Interviewer: The target is an acyl carrier protein from Pseudomonadota: MQRESIVKVVGAVIGKVVSRDIGDASENTALFDDINLDSTSILEVLLGLEDEFRIEIDPDDLDMDSFRTIGSLADYVEARRPLSLGGE

The starting binder is a nanobody: QVQLVESGGGVVQAGGSLRLSCAASGSIRSIFMMAWYRQAPGNVRRLVAAIWSSGDGTNYEDSVRGRFTISRDNAENTVSLQMNSLKPEDTAIYYCNVIYVARGRRRYELSWGQGTQVTVSS

Modelled complex:
Amino acid sequence: MQRESIVKVVGAVIGKVVSRDIGDASENTALFDDINLDSTSILEVLLGLEDEFRIEIDPDDLDMDSFRTIGSLADYVEARRPLSLGGE
Amino acid sequence: QVQLVESGGGVVQAGGSLRLSCAASGSIRSIFMMAWYRQAPGNVRRLVAAIWSSGDGTNYEDSVRGRFTISRDNAENTVSLQMNSLKPEDTAIYYCNVIYVARGRRRYELSWGQGTQVTVSS
């Protein structure tokens, strides 16, 4: 999957969680300062990302730098997404 | 499955200080974030402060920045909120919140404390 597609899916997950149109958001959009994401919304975003990308997010591997922007969150997902999903 | 116990609330004069504490117990493999929320009567519950698992990042509501300090004790799975220069508008029920992964699980879960009342009189 191309990075641009990952960025779009991350944005869609966040938009669904915050229940608003963030269609003018870019990968440089700040999650806390621009979107005002709070800790309960963080959980919903994490669960949505695990479901959409079929990944397992390690809490010890995830930090505030990963949650700076849509782009940094997309980078985190991209680095952990397996090449092949499912049974093989 | 995780239990949260808040303490430290009470009644204080405007300008005073309080320190809230919250201990997380239970079958915890790892903690991602611990946070404090508050809810004044007739209002929604809102984030006050959050701290990441490593303690390398914090986030504060604008109205408390510079007055409140969140900290955590990794060995005790305890989060604290030092509240200085308290104002009547800080009056609320304060709730502890944790995002964690339970032992034997692979997904994040969320748990809330029962809340502790903070009342600031003028």
């Amino acid at each position: 999957m191309q990075r641009e597609s990952i960025v779009k899916v991350v944005g869609a997950v966040i938009g669904k969680v915050v229940s608003r149109d963030i269609g003018d958001a870019s990968e440089n959009t700040a999650l806390f300062d621009d979107i005002n994401l709070d800790s309960t919304s963080i959980l919903e975003v994490l669960l949505g990302l695990e479901d959409e990308f079929r990944i397992e997010i390690d809490p010890d591997d995830l930090d505030m730098d990963s949650f700076r922007t849509i782009g940094s969150l997309a980078d985190y997902v991209e680095a952990r997404r397996p090449l092949s999903l499912g049974g093989e | 499955q995780v239990q949260l116990v808040e303490s430290g609330g009470g009644v204080v004069q405007a300008g005073g200080s309080l320190r809230l504490s919250c201990a997380a117990s239970g079958s915890i493999r790892s903690i991602f974030m611990m946070a404090w929320y508050r809810q004044a009567p007739g209002n929604v519950r809102r984030l006050v402060a959050a701290i990441w698992s490593s303690g390398d990042g914090t986030n504060y509501e604008d109205s408390v920045r510079g007055r409140f300090t969140i900290s955590r004790d990794n060995a005790e799975n305890t989060v604290s909120l030092q509240m200085n220069s308290l104002k009547p508008e800080d009056t609320a029920i304060y709730y502890c919140n944790v995002i964690y992964v339970a032992r034997g699980r692979r997904r994040y879960e969320l748990s809330w404390g029962q809340g502790t009342q903070v009342t600031v009189s003028s």

How does it sit?

Designer: Structures and outcomes here are all computed, and no affinity is measured. Numbering runs sequentially along each chain, with no antibody scheme. The binder's Y37 and N97 hydrogen-bond to the target's S39. Its CDR3 loop covers the target's T40, I42, L43, L46 and P59, while its F32 in CDR1 and W52 in CDR2 reach the stretch from L62 to F67. This design is our first reference.

Interviewer: The first round mutates the binder with F32→W, R107→E and Y108→S. What happens?

Designer: It is predicted to bind worse. F32 rested against the target's L62 and F67, and Y108 against L43, L46 and P59, while R107 only grazed L47. The variant cannot be placed reliably, so crowding by tryptophan or lost coverage with serine are only guesses.

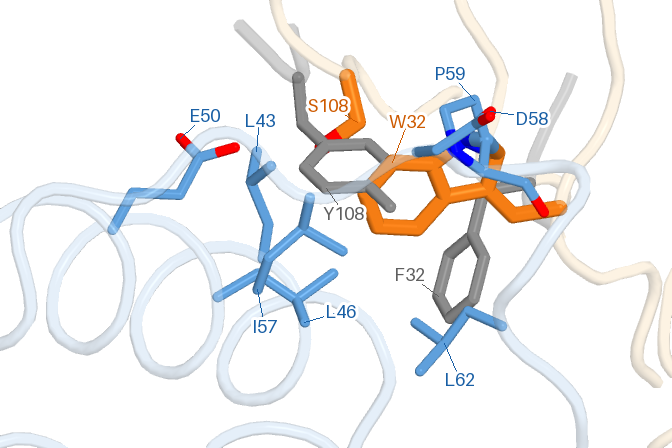
F32→W and Y108→S near the target's L43, L46, P59 and L62, with old side chains gray, new ones orange and target residues blue. In every panel, a dashed line is a polar contact in that particular model; the description keeps to bonds found in a majority of the models.

Interviewer: What about D56→N in CDR2 with E109→F in CDR3?

Designer: The pair is predicted to be harmless, with no gain either. Position 56 has no lasting contact before or after, and 109 only brushes the target's L43 either way. We keep the starting design.

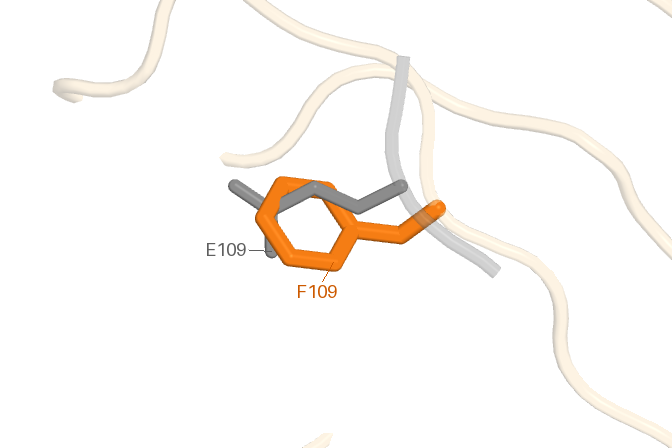
E109→F, with no target residue close enough to draw.

Interviewer: And S30→K with F32→L, both in CDR1?

Designer: This is a better predicted binder and becomes the reference. S30 hardly reached the target's D60, whereas lysine lies along P59 and hydrogen-bonds to the backbone of P59 and L62. Leucine makes lighter contact than phenylalanine did, so I suspect lysine supplies the gain, though neither is tested alone. The binder's Y37 also gains a bond to the target's D38, while N97 loses its bond to S39.

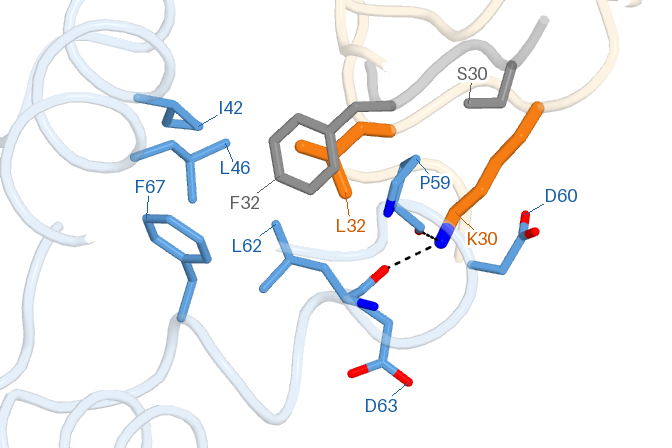
F32→L and S30→K near the target's I42, P59, L62 and F67.

Interviewer: Next come K30→Q, T58→S and R106→H.

Designer: The calculation disfavors them. Glutamine still touches the target's P59 but loses the backbone bonds, and histidine gives up arginine's salt bridge to E56. Position 58 stays out of contact. Removing positive charge plausibly hurts against this acidic surface.

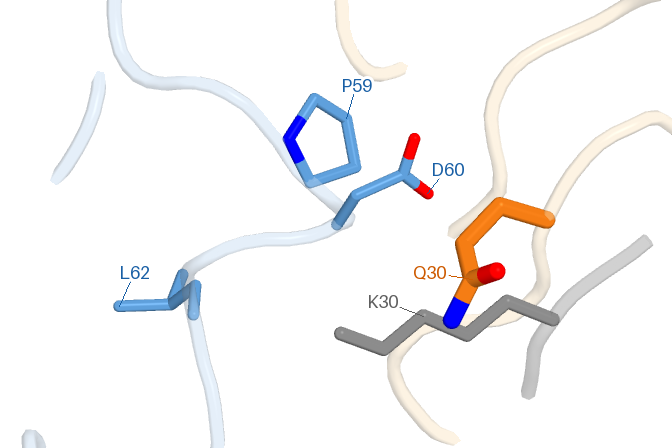
K30→Q beside the target's P59, D60 and L62.

Interviewer: How do L32→M, G57→I and I99→W fare?

Designer: They are predicted to be harmful, and no dependable pose emerges. I99 sat against the target's I42, L32 skimmed I42, L62 and D63, and G57 skimmed M64. The added bulk may not fit, but I can't say where.

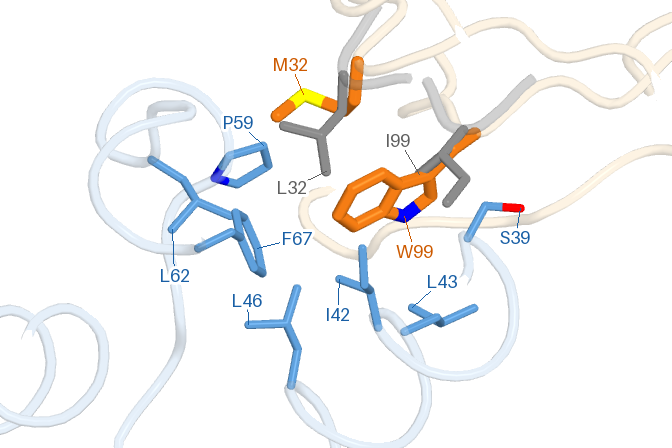
I99→W and L32→M near the target's I42, L43 and L62.

Interviewer: Take R29→T and M33→H in CDR1.

Designer: Predicted binding is about unchanged, so the reference stays. Threonine drops the salt bridge to the target's D60. Histidine keeps methionine's contacts with S39 and I42 but misses the target's F32. That salt bridge seems dispensable here.

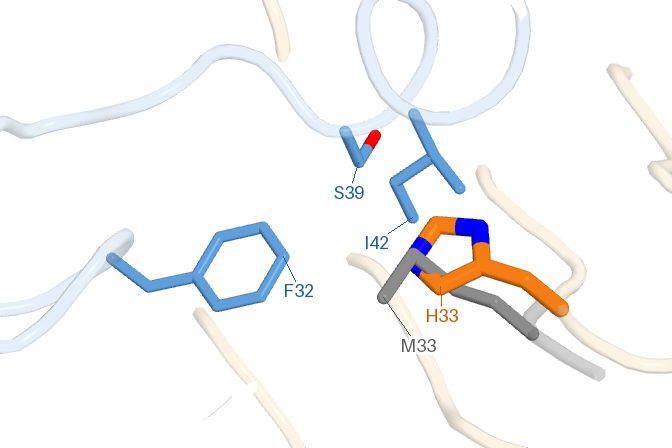
M33→H beside the target's F32, S39 and I42.

Interviewer: What do K30→R and W52→F do?

Designer: They give a poorer predicted binder. Arginine preserves the bonds to the target's P59 and L62 backbone, though it leans on D63 instead of P59. Phenylalanine retains the target's F32 and M64 but loses I42, D63 and F67. The smaller ring's reduced coverage is a likely cause, although arginine may contribute.

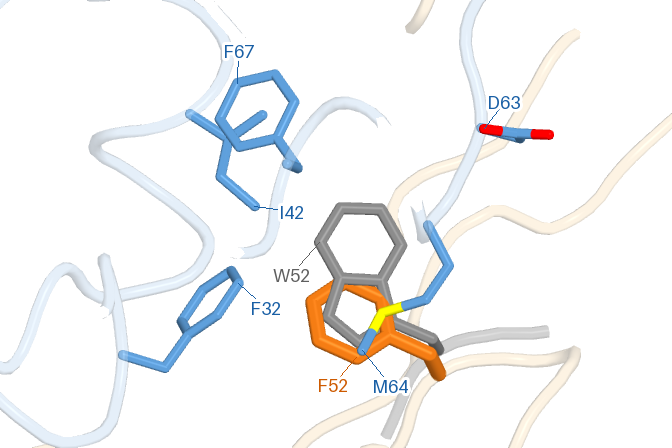
W52→F near the target's F32, I42, M64 and F67.

Interviewer: And K30→Q paired with V101→L?

Designer: This variant is predicted to bind worse. K30 and V101 both lay against the target's P59, and the new contacts are too uncertain to describe. Glutamine has now appeared in two setbacks, which casts suspicion on it without clearing leucine.

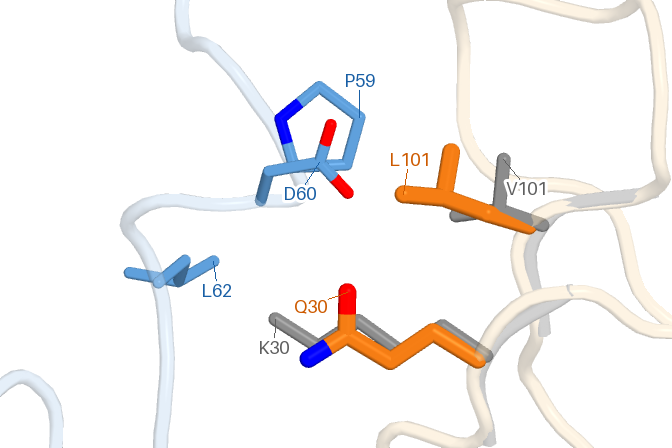
K30→Q and V101→L laid onto the earlier design's pose, near the target's P59, D60 and L62.

Interviewer: How about S54→N, G57→T and V101→T?

Designer: The set is disfavored by the calculation. Both CDR2 positions go from grazing the target's M64 to resting on it, and T101 still meets P59, but the binder's Y37 loses hold of D38. That loss, or a polar hydroxyl beside the proline ring, could outweigh the added contact.

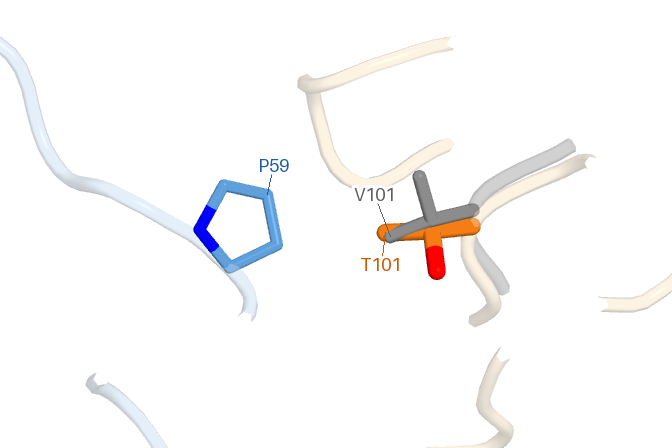
V101→T beside the target's P59.

Interviewer: Now M33→I, I99→L and Y108→F.

Designer: Together they are predicted to be helpful, and all enter the reference. L99 reaches the target's L43 as well as I42, and the binder's N97 regains its bond to S39. I33 keeps S39 and I42 but leaves the target's F32. F108 holds L46, P59 and L62, giving up L43 and tyrosine's backbone bonds. A better nonpolar fit may compensate, though the credit can't be divided.

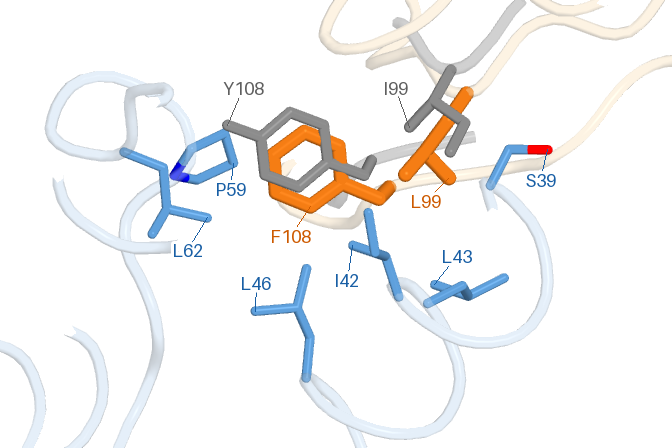
Y108→F and I99→L near the target's I42, L43, L46 and L62.

Interviewer: What follows from A35→G, N59→Q and L99→Y?

Designer: The design is predicted to bind far worse. Tyrosine keeps the target's L43 but trades I42 for T40, bonding to its backbone. G35 loses a faint touch on S39. Q59 retains a bond to the target's L37 backbone but loses its N36 and F32. The binder's N97 also releases S39, so the large ring may be disturbing its neighbors.

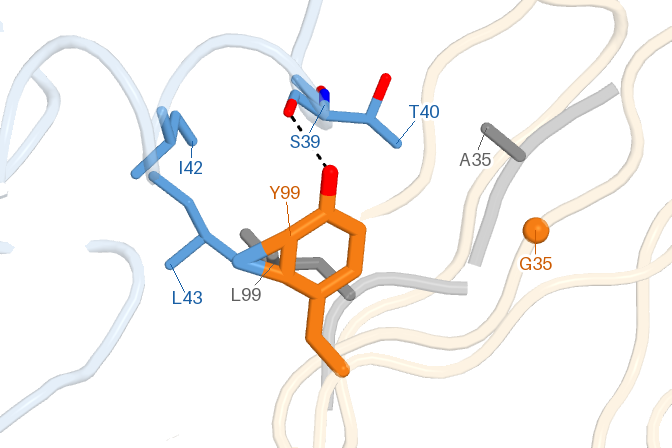
L99→Y and A35→G near the target's S39, T40, I42 and L43.

Interviewer: And L99→Y alongside R29→T and N97→L?

Designer: That is a much poorer predicted binder, with no trustworthy placement. Threonine cannot keep the salt bridge to the target's D60, though that was tolerated earlier, and leucine's side chain cannot replace N97's bond to S39. Every aromatic tried at 99 has accompanied a setback, suggesting limited room by the target's I42 and L43.

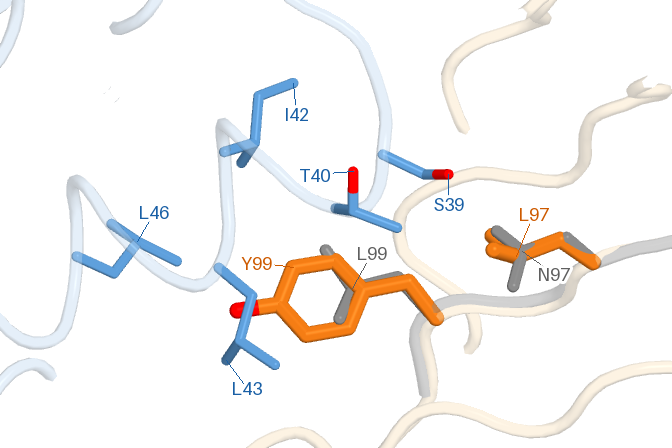
L99→Y and N97→L laid onto the earlier design's pose, near the target's S39, I42 and L43.

Interviewer: Consider R29→Y, F108→P and L110→I.

Designer: The calculation favors this combination, which becomes the reference. Y29 replaces the salt bridge with a hydrogen bond to the target's D60 and lies against P59. P108 keeps L62 and exchanges L46 and P59 for L43 and I57. I110 holds T40 and L43 but leaves S39. The binder's R106 now forms a salt bridge with the target's E50, perhaps because proline's rigid ring reshapes CDR3.

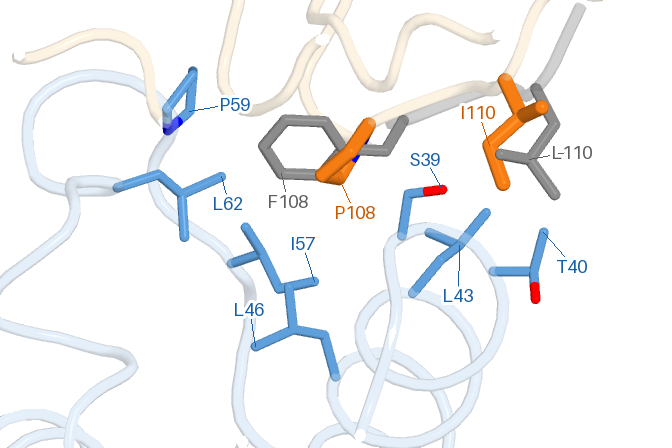
F108→P and L110→I near the target's T40, L43, I57 and L62.

Interviewer: What of Y100→F, P108→Y and I110→L?

Designer: Predicted binding gets worse. Position 100 has no stable contact either way. Y108 moves from the target's L43 and I57 to L46 and P59, bonding to the P59 backbone, and L110 recovers S39. However, R106 loses the target's E50 and Y29 slips off P59, which may cost more than those gains.

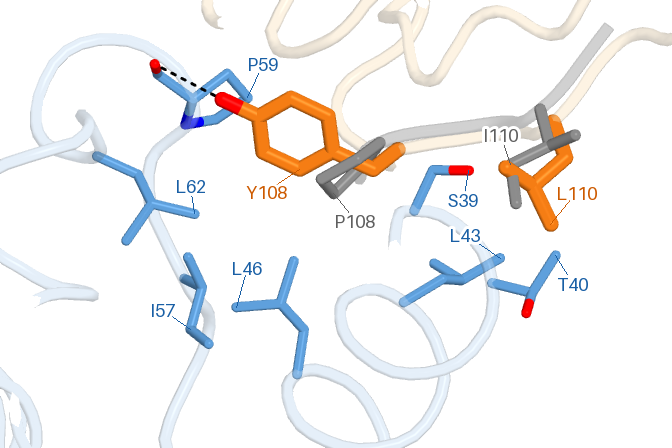
P108→Y and I110→L near the target's L43, L46, I57 and P59.

Interviewer: Suppose it's P108→F and I110→L, with S54→K.

Designer: That too is a poorer predicted binder. K54 loses serine's light touch on the target's M64, F108 trades L43 and I57 for L46 and P59, and L110 adds S39. The bridge from R106 to E50 disappears again. This suggests P108 and I110 support that loop arrangement, without separating their roles.

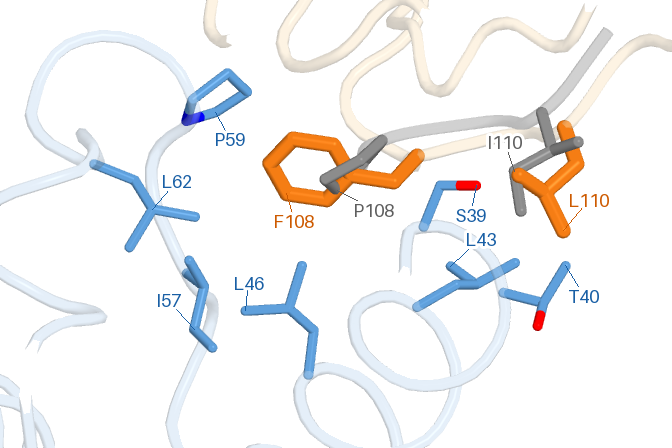
P108→F and I110→L near the target's L43, L46, I57 and P59.

Interviewer: How does the binder take K30→I, R107→T and P108→Y?

Designer: They are predicted to be very harmful. Isoleucine cannot make lysine's bonds to the backbone of the target's P59, D60 and L62. T107 loses arginine's contact with the target's L47 and its salt bridge to E50, and R106 lets go of E50 too. Y108 touches L43, L46 and P59 and bonds to the I57 backbone, apparently too little to replace those polar anchors.

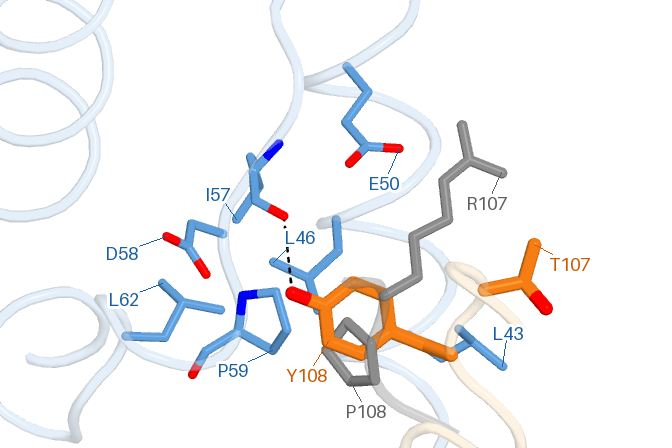
P108→Y and R107→T near the target's L43, E50, I57 and P59.

Interviewer: And Y29→K, S54→V and R106→A?

Designer: The calculation strongly disfavors them. K29 makes a salt bridge to the target's D60 but leaves P59, and V54 settles against M64. Alanine is too short and uncharged to keep R106's bridge to E50 or its contact with E56, and only skims I57 and P59. I suspect that loss matters most.

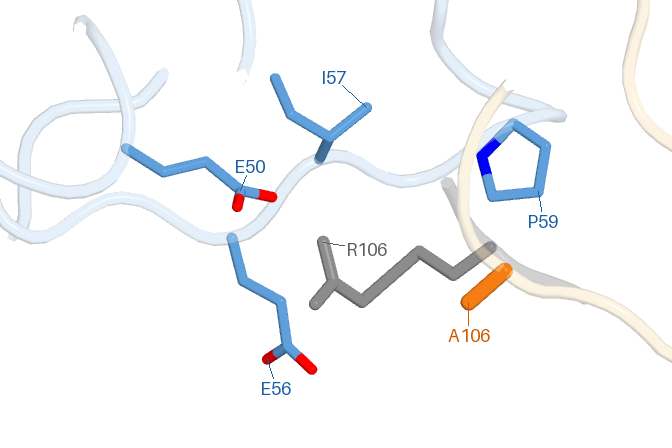
R106→A near the target's E50, E56, I57 and P59.

Interviewer: What about S54→V with I110→T?

Designer: The pair is predicted to bind worse. V54 merely brushes the target's D63 and M64, while threonine keeps L43 but loses T40. R106 loses E50, and both it and P108 leave the target's I57. A smaller, more polar residue at 110 may loosen CDR3, though valine could share the blame.

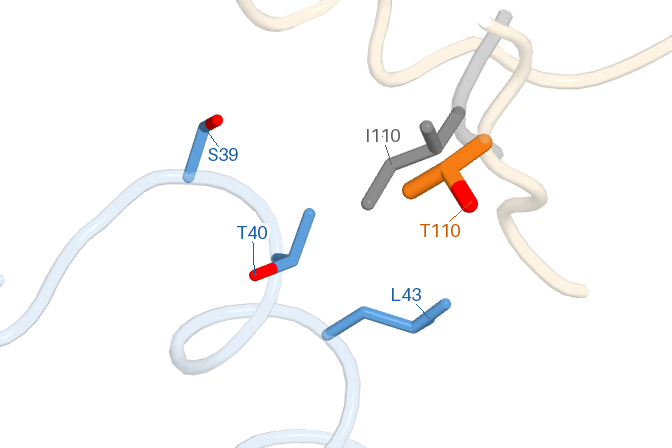
I110→T beside the target's S39, T40 and L43.

Interviewer: Which design comes out best overall?

Designer: The reference from round thirteen, carrying R29→Y, S30→K, F32→L, M33→I, I99→L, Y108→P and L110→I. It is predicted to bind far better than the start, with moderate confidence in the modelled interface.

Its sequence is: QVQLVESGGGVVQAGGSLRLSCAASGSIYKILIMAWYRQAPGNVRRLVAAIWSSGDGTNYEDSVRGRFTISRDNAENTVSLQMNSLKPEDTAIYYCNVLYVARGRRRPEISWGQGTQVTVSS

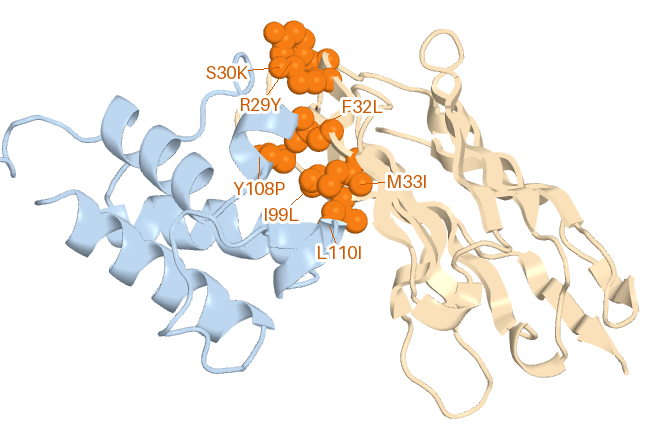
The final complex, with the target pale blue, the binder pale orange and side chains that differ from the start as orange spheres.

Interviewer: So what does this target want from a binder?

Designer: The predictions favor compact nonpolar side chains over its helix around L43, here the binder's L99, P108 and I110. They favor a broad aromatic, W52, against the target's F32 and M64, and nonpolar contact with its P59 from V101 and the ring of Y29.

Around that core, they favor well-placed polar groups. The binder's Y37 and N97 hydrogen-bond to the target's S39, K30 reaches the backbone from P59 to L62, and R106 and R107 pair with E50.

They argue against aromatics at binder position 99, shrinking W52, replacing K30, removing the CDR3 arginines, or putting threonine at 101 or 110. Once P108 and I110 are in place, returning to an aromatic at 108 is also disfavored. Every round combines mutations, so each of these preferences remains an inference.